# Reading a nanobody interface with a DUF4440 protein, swap by swap

The starting design was a 121-residue nanobody (VHH) modelled against a DUF4440 domain-containing protein from Ditylenchus destructor. Its CDR1 and CDR3 loops lay along a target helix, while CDR2 reached toward the neighboring strands. All structures and outcomes described here are computed predictions, not experimental measurements.

Target sequence: MPLSQKEVDCLMHGLEEEFRKAFTDRDAKAIAELYHPQATLVFTGVKCDYGREAILKTYQEFMAAAPAPFQIFPELNAEAANGEYLITRGKYTWKDDEKKHYEQVFKKGADGKYLIYHDEFTP

Starting nanobody: QVQLVETGGGSVQAGDSLTLSCAASERYVFEHDVGWYRQVPGKEREPVAALGYIMRFTNYADSVEGRFTISRDNAKNTMYLRMSSLKPEDTAVYYCAAFDPDSDTDGFDYWGQGTQVTVSS

Co-folded model of the target and the binder:
Amino acid sequence: MPLSQKEVDCLMHGLEEEFRKAFTDRDAKAIAELYHPQATLVFTGVKCDYGREAILKTYQEFMAAAPAPFQIFPELNAEAANGEYLITRGKYTWKDDEKKHYEQVFKKGADGKYLIYHDEFTP
Amino acid sequence: QVQLVETGGGSVQAGDSLTLSCAASERYVFEHDVGWYRQVPGKEREPVAALGYIMRFTNYADSVEGRFTISRDNAKNTMYLRMSSLKPEDTAVYYCAAFDPDSDTDGFDYWGQGTQVTVSS
């Protein structure tokens, strides 16, 4: 059965908070574990990581620089295939800097937990 | 074999400016995230400024924001910390740092030897 919009928004909020906590803790390993083993992480026009090992290396670099907390402004939350996928897109910013595009696809695992399957940020 | 060398430290009066430079032995070193740290004897090394490479962000410690500026010049293979409105509490040994993409460790992997900055009242 398809998820209601309320259910999708609630799930996305929880997933966003989980990511934010790991990012705030500067825990690159915890962040990488939020990704599906075959996930892609794309920095538009710059590079693409495939799989957790590459994604972990990217977040280890980010955590070395200790970036400030980011803010997100969701513009779309949706689901596909009776909740097999969650899709979100919107804008993000560092502090009060320019808002930039993001888009994420989550895939539901056998345990009912969603992992990031595709993740794209405009740098 | 990668070496970072800081220059530009010295003794100045409160209110003065200094610019620190960090040269890398290999060109690719500054094609990654970079930072400046400082340490007062008897205290832990603390972050001062960081500059993202892929995600183009800057991050400053609250105590220096508005006064210090981190930058890089790829043509010179050099990173900078421009320090203005210096205060006695800015007295420390300053270190530049860079990320090693081949390392398994968290945090910056390449570090300079440090340069002393002393600010008198």
């Amino acid at each position: 059965m398809p998820l209601s919009q309320k259910e999708v928004d609630c799930l996305m909020h929880g997933l966003e908070e989980e990511f934010r906590k790991a990012f705030t803790d500067r825990d690159a390993k915890a962040i990488a574990e939020l990704y599906h083993p075959q996930a892609t992480l794309v920095f538009t026009g710059v590079k693409c990581d495939y799989g957790r090992e590459a994604i972990l290396k990217t977040y280890q670099e980010f955590m070395a620089a200790a970036p400030a907390p980011f803010q997100i402004f969701p513009e779309l939350n949706a689901e596909a295939a009776n909740g097999e996928y969650l899709i979100t897109r919107g804008k993000y910013t560092w502090k009060d800097d320019e808002k930039k595009h993001y888009e994420q696809v989550f895939k539901k695992g056998a345990d009912g937990k969603y992992l990031i399957y595709h993740d794209e940020f405009t740098p | 074999q990668v070496q970072l060398v800081e220059t530009g430290g010295g003794s100045v009066q409160a209110g003065d400016s200094l610019t620190l430079s960090c040269a890398a032995s290999e060109r690719y070193v500054f094609e990654h995230d970079v930072g400046w740290y400082r340490q007062v004897p008897g205290k832990e090394r603390e972050p001062v400024a960081a500059l993202g490479y892929i995600m183009r962000f800057t991050n400053y410690a609250d105590s220096v924001e508005g006064r210090f500026t981190i930058s890089r010049d790829n043509a010179k293979n050099t990173m900078y910390l421009r320090m203005s409105s210096l205060k006695p509490e800015d007295t420390a040994v300053y270190y530049c740092a860079a990320f090693d993409p081949d390392s398994d460790t968290d945090g910056f992997d390449y570090w300079g030897q440090g340069t002393q900055v002393t600010v008198s009242s």

Residues are numbered sequentially along each chain, not by an antibody scheme. In CDR1, His32 and the backbone of Asp33 hydrogen-bonded to target Glu61. In CDR3, Phe99 and Phe108 together covered target Gln60, Glu61, Ala64 and Ala65 on the helix.

In CDR2, Ile54 rested on target Phe43, Val46 and Lys47, and Met55 sat among target Phe43, Phe62, Tyr92, Trp94 and Pro123. Binder Ala50, Phe57 and Asn59 met the end of the helix and the loop after it, and framework Glu65 formed a salt bridge with target Lys95.

## 1. Positions 102 and 105

The first design, with glutamine in place of Asp102 and leucine in place of Thr105, seemed to do nothing for predicted binding. The original CDR3 residues had only grazed target Lys57 and Gln60, respectively, and neither replacement found a lasting contact. The starting design remained the running best.

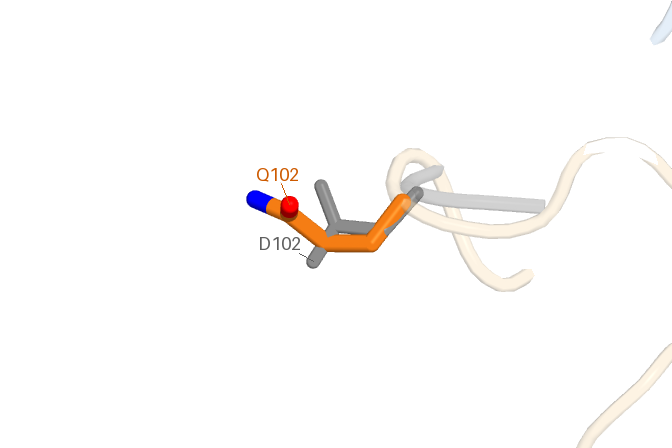
Glutamine in place of Asp102, with the old side chain gray and the new one orange; target residues, blue in close-ups, are too distant to appear here. Only one of the repeated predictions is pictured each time, with dashes for its possible hydrogen bonds; only those that persist from model to model count as bonds in the text.

## 2. Position 108

There was reason to expect that leucine in place of Phe108 made binding weaker. The ring had lain against target Ala64 and Ala65, and with leucine the binder could not be placed reliably. Alanines leave a helix surface fairly flat, which a broad ring may cover better than a branched chain. Phe108 stayed.

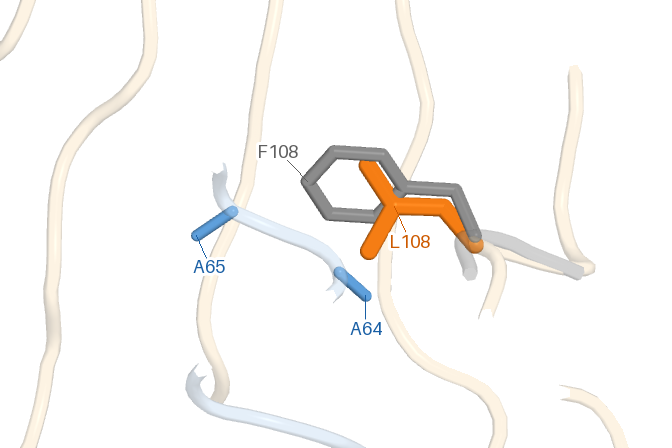
Leucine in place of Phe108, beside target Ala64 and Ala65.

## 3. Position 33

With serine in place of Asp33, the modelled complex showed essentially unchanged binding. Aspartate had held a negative charge close to target Glu61. Serine removed it, kept the backbone hydrogen bond and added another to Glu61, against which binder Tyr53 now packed. However, binder positions 33 and 108 lost touch with target Ala65, perhaps offsetting the gains. The swap was not kept.

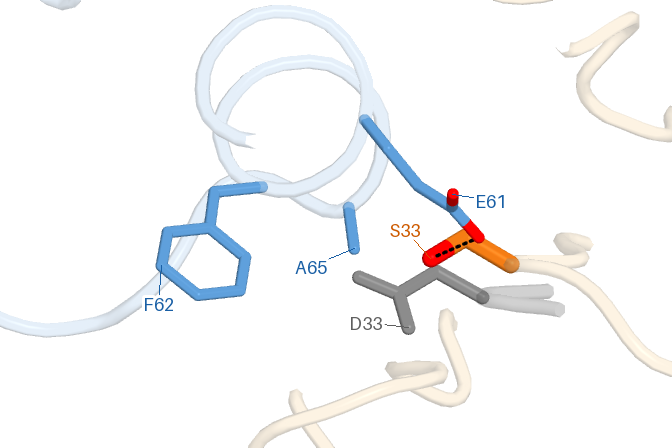
Serine in place of Asp33, near target Glu61, Phe62 and Ala65.

## 4. Position 50

Threonine in place of Ala50 left the binder's predicted hold tighter than that of the running best. Alanine had simply rested on target Ala65, whereas threonine also hydrogen-bonded to its backbone. Backbone groups at a helix end often lack partners, which may explain why a hydroxyl suited this spot.

Nearby, binder Phe57 gained contact with target Ala66, and binder Asn59 moved its hydrogen bond from the Ala66 backbone to target Lys95. This design became the running best.

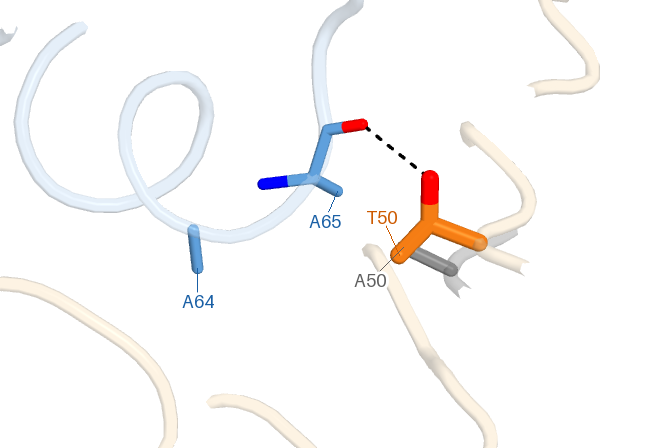
Threonine in place of Ala50, beside target Ala64 and Ala65.

## 5. Position 99

Predicted binding with tyrosine in place of Phe99 was on par with that of the running best. Either ring lay against target Gln60 and Glu61, and the added hydroxyl found no evident partner. Phe99 was retained.

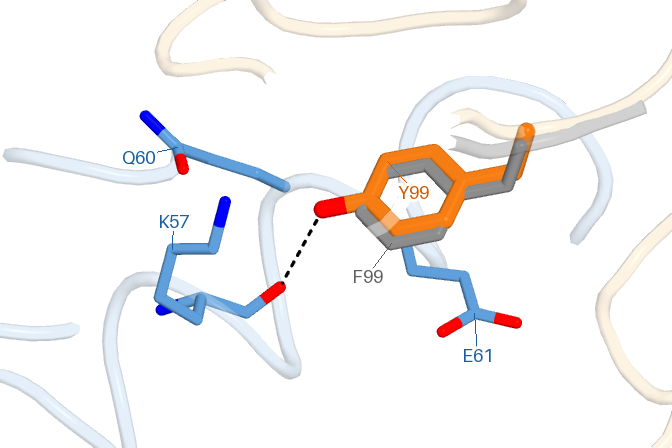
Tyrosine in place of Phe99, with target Lys57, Gln60 and Glu61.

## 6. Positions 107 and 108

Valine in place of Gly107, together with proline in place of Phe108, seemed to hurt predicted binding badly. Glycine had only skimmed target Gln60 and Ala64, while the ring had covered Ala64 and Ala65. The variant had no dependable binding position. Losing the ring and restricting the CDR3 backbone are both plausible causes, and neither swap was kept.

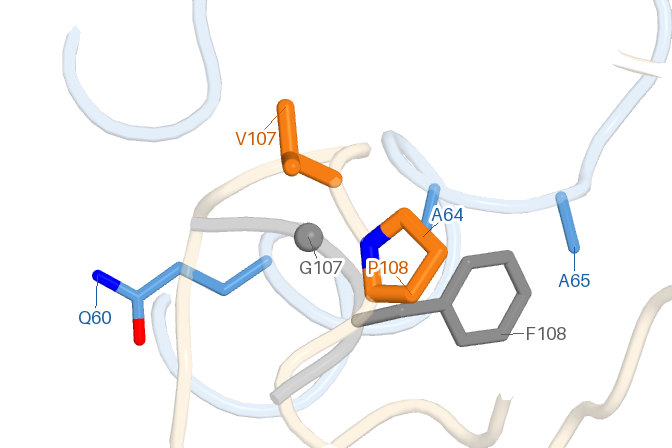
Valine in place of Gly107 and proline in place of Phe108, overlaid on the earlier pose beside target Gln60, Ala64 and Ala65.

## 7. Positions 99 and 108

Serine in place of Phe99 and leucine in place of Phe108 were expected to make binding far weaker. The rings that had covered target Gln60, Glu61, Ala64 and Ala65 were gone, and the binder's placement became uncertain. The drop exceeded that for leucine alone in design 2, suggesting that the ring at 99 also mattered, although that earlier design lacked Thr50. Both swaps were dropped.

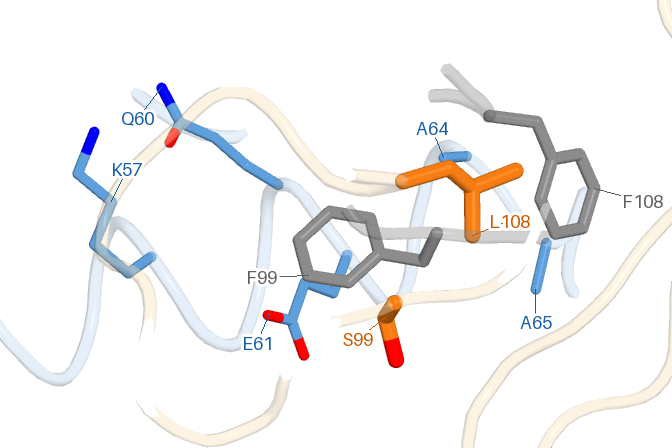
Serine in place of Phe99 and leucine in place of Phe108, along target Lys57, Gln60, Glu61, Ala64 and Ala65.

## 8. Position 33, alongside Thr50

With serine in place of Asp33, now in a binder carrying Thr50, the complex again showed about the same computed binding. Serine kept its backbone bond to target Glu61, added a bond to that residue's backbone and lost target Ala65. Binder Asn59 left target Pro67 and Lys95 for the Ala66 backbone, while binder Phe57 lost contact with Ala66. Relieving the like-charge pairing apparently brought no net benefit, and Asp33 stayed.

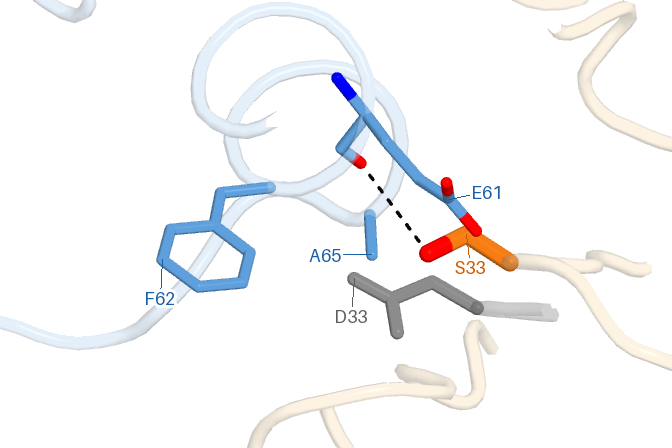
Serine in place of Asp33 in the Thr50 design, with target Glu61, Phe62 and Ala65.

## 9. Position 105

Histidine in place of Thr105 left the predicted hold much as it was. Each residue merely brushed target Gln60, so this side chain probably lay too far out to matter. The running best stood.

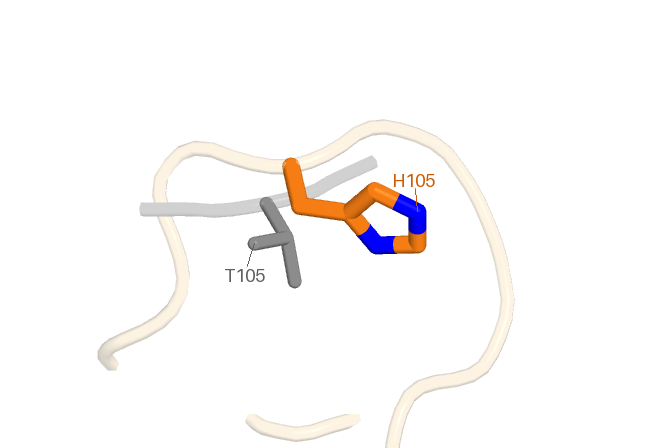
Histidine in place of Thr105, with no target residue near enough to draw.

## 10. Position 54

Modelled binding with leucine in place of Ile54 was far worse than that of the running best. Isoleucine had fitted against target Phe43, Val46 and Lys47 on the strands, and leucine gave no convincing complex. The two are alike in size and hydrophobicity but branch at different carbons, so the site appeared to select for shape. Ile54 stayed.

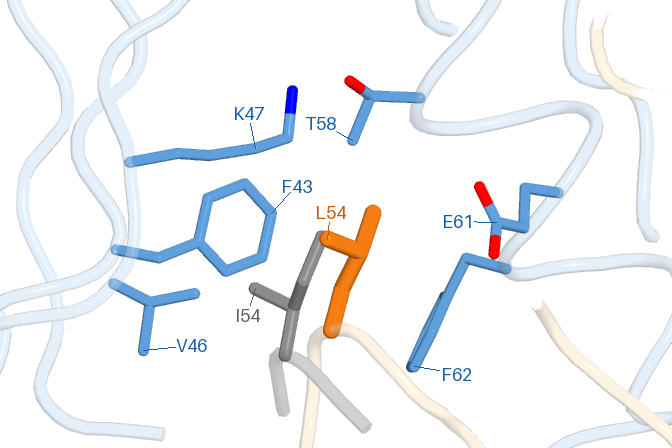
Leucine in place of Ile54, among target Phe43, Val46, Lys47, Thr58, Glu61 and Phe62.

## 11. Position 33

Glycine in place of Asp33 seemed to hurt predicted binding severely. Aspartate had touched target Glu61 and Ala65, whereas the variant could not be positioned with confidence. Since serine was tolerated, the missing charge was an unlikely cause. Glycine may instead have loosened the backbone that bonded to Glu61, or removed needed packing. It was discarded.

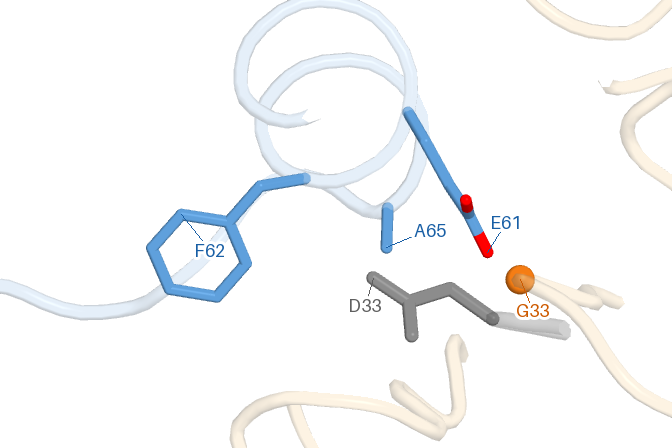
Glycine in place of Asp33, near target Glu61, Phe62 and Ala65.

## 12. Position 52

There was reason to expect that methionine in place of Gly52 made binding stronger. Glycine had made no persistent contact, but methionine reached target Phe62 and Pro67, its flexible nonpolar chain probably filling unused space.

Binder Phe57 gave up target Ala65, Ala66 and Pro67. Meanwhile, binder Tyr37 and Asn59 gained hydrogen bonds to the backbones of target Ala64 and Ala68, respectively, and binder Glu65 formed a salt bridge with target Lys95. This design, carrying Thr50 and Met52, became the running best.

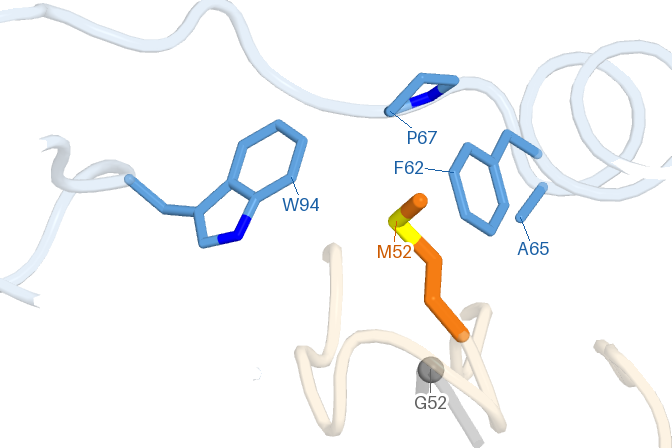
Methionine in place of Gly52, with target Phe62, Ala65, Pro67 and Trp94.

## 13. Position 101

With valine in place of Pro101, the modelled complex showed impaired binding. The backbone hydrogen bond to target Lys57 survived, and binder Phe99 gained target Ala64, but binder His32 lost both its hydrogen bond and its packing with target Glu61. Proline's rigidity may have helped CDR3 support neighboring CDR1. Pro101 was retained.

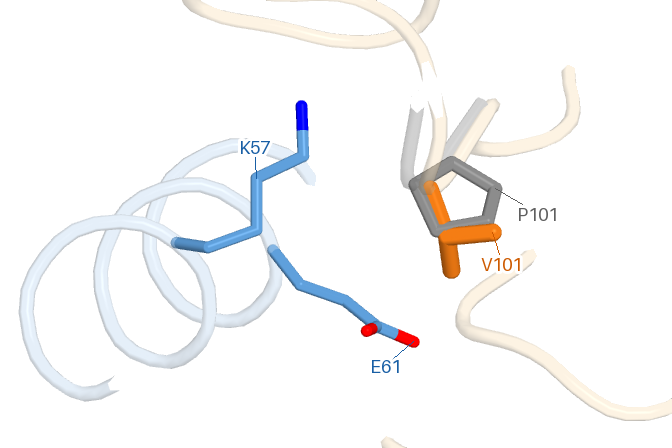
Valine in place of Pro101, beside target Lys57 and Glu61.

## 14. Position 107

Tryptophan in place of Gly107 left the computed hold about where it was. Despite its bulk, it only grazed target Ala64, as glycine had. Binder Arg56 and Phe99 picked up target Pro123 and Ala64, respectively, and the backbone of binder Asp104 bonded to target Gln60. The contacts do not explain why these additions brought no gain. The swap was not carried forward.

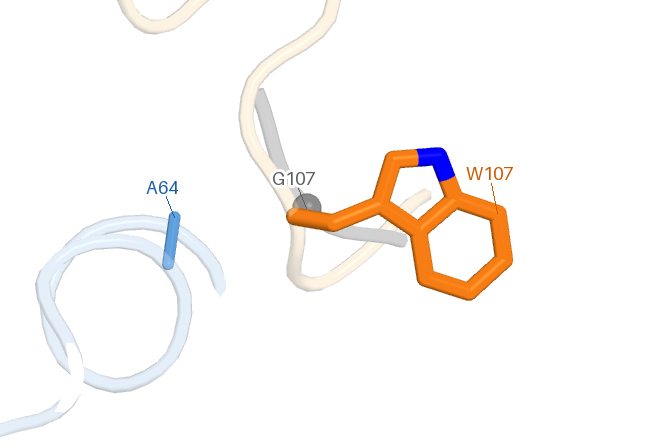
Tryptophan in place of Gly107, near target Ala64.

## 15. Positions 54 and 107

Predicted binding with glutamate in place of Ile54 and phenylalanine in place of Gly107 was far worse than that of the running best. Isoleucine had nestled against target Phe43, Lys47 and Phe62, while glycine had skimmed target Ala64. No trustworthy arrangement emerged for the variant. Because position 107 had tolerated tryptophan, a charge in the largely nonpolar site at 54 was the likelier cause, though it was not tested alone. Neither swap was kept.

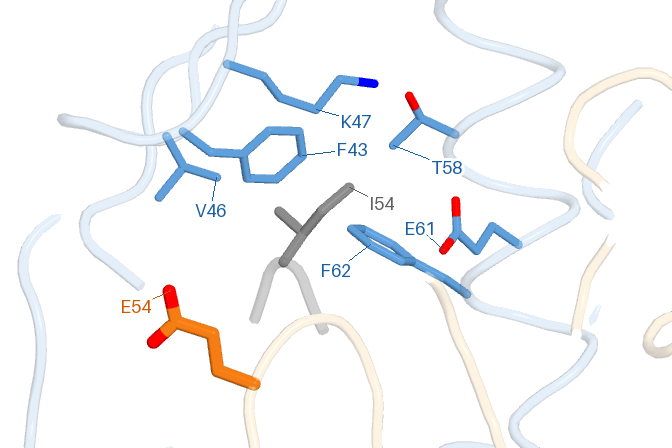
Glutamate in place of Ile54, overlaid on the earlier pose among target Phe43, Val46, Lys47, Thr58, Glu61 and Phe62.

## 16. Positions 52 and 104

Glycine in place of Met52, with threonine in place of Asp104, seemed to hurt modelled binding. Position 52 lost target Phe62 and Pro67, binder Phe57 resumed its earlier contacts, and binder Tyr37 and Asn59 lost their bonds to the target backbone. Asp104 had formed a salt bridge with target Lys57, whereas threonine only brushed Lys57 and Gln60. Design 12 suggests that removing methionine was costly, but the salt bridge's share is unknown. The running best stood.

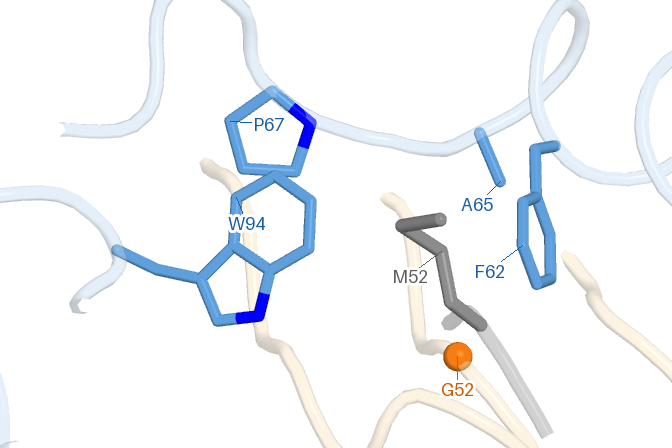
Glycine in place of Met52, with target Phe62, Ala65, Pro67 and Trp94.

## 17. Positions 99 and 107

Tyrosine in place of Phe99 and glutamate in place of Gly107 were together expected to make binding stronger. Tyrosine kept target Gln60 and Glu61 and also reached Ala64, which glutamate, like glycine, hardly touched. Binder Asp106 now packed against target Gln60 and made a backbone-to-backbone hydrogen bond with Ala64. The backbone of binder Asp104 bonded to Gln60, while binder Tyr37 lost its bond to Ala64.

CDR3 may have settled more closely along the helix. Neither swap can take sole credit, since glutamate was never tried alone and tyrosine had been neutral in a different background. Both were kept.

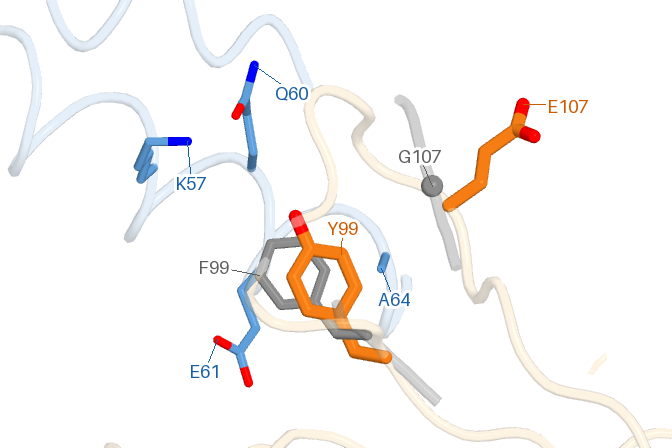
Tyrosine in place of Phe99 and glutamate in place of Gly107, along target Lys57, Gln60, Glu61 and Ala64.

## The final design and what the target wants

Design 17 was the best overall, carrying threonine in place of Ala50, methionine in place of Gly52, tyrosine in place of Phe99 and glutamate in place of Gly107. Its predicted binding was far better than the starting design's, and its interface was modelled with confidence.

Final nanobody: QVQLVETGGGSVQAGDSLTLSCAASERYVFEHDVGWYRQVPGKEREPVATLMYIMRFTNYADSVEGRFTISRDNAKNTMYLRMSSLKPEDTAVYYCAAYDPDSDTDEFDYWGQGTQVTVSS

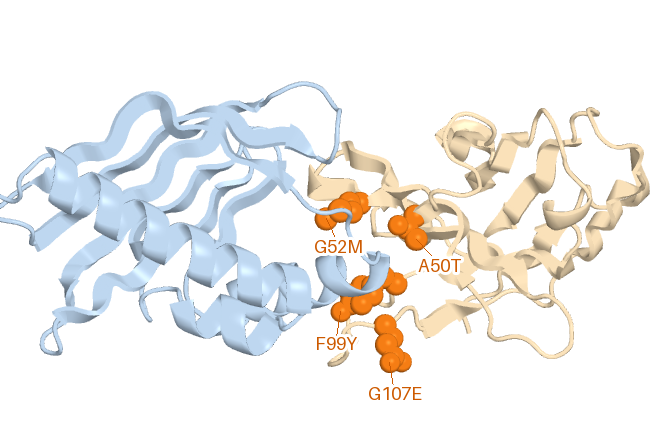
The final complex, with the target pale blue, the binder pale orange and the side chains that differ from the start as orange spheres.

The predictions favor a CDR2 that brings well-fitted nonpolar side chains to the aromatic patch around target Phe43, Phe62 and Trp94. That means methionine at binder position 52 and isoleucine at 54, alongside Met55, which was never varied. At binder position 50, they favor threonine's small, hydroxyl-bearing side chain, which can bond to the backbone of target Ala65.

Along the target helix, they favor aromatic rings at binder positions 99 and 108, with Tyr99 and Glu107 favored as a pair. They also favor proline at 101 and a small polar residue, aspartate or serine, at 33, where CDR1 meets target Glu61. Swaps at binder positions 102 and 105 made little difference.

The predictions argue against glycine at binder positions 33 and 52, against removing the ring at 108, and against reshaping position 54, even to leucine. A charge at 54 is probably best avoided too.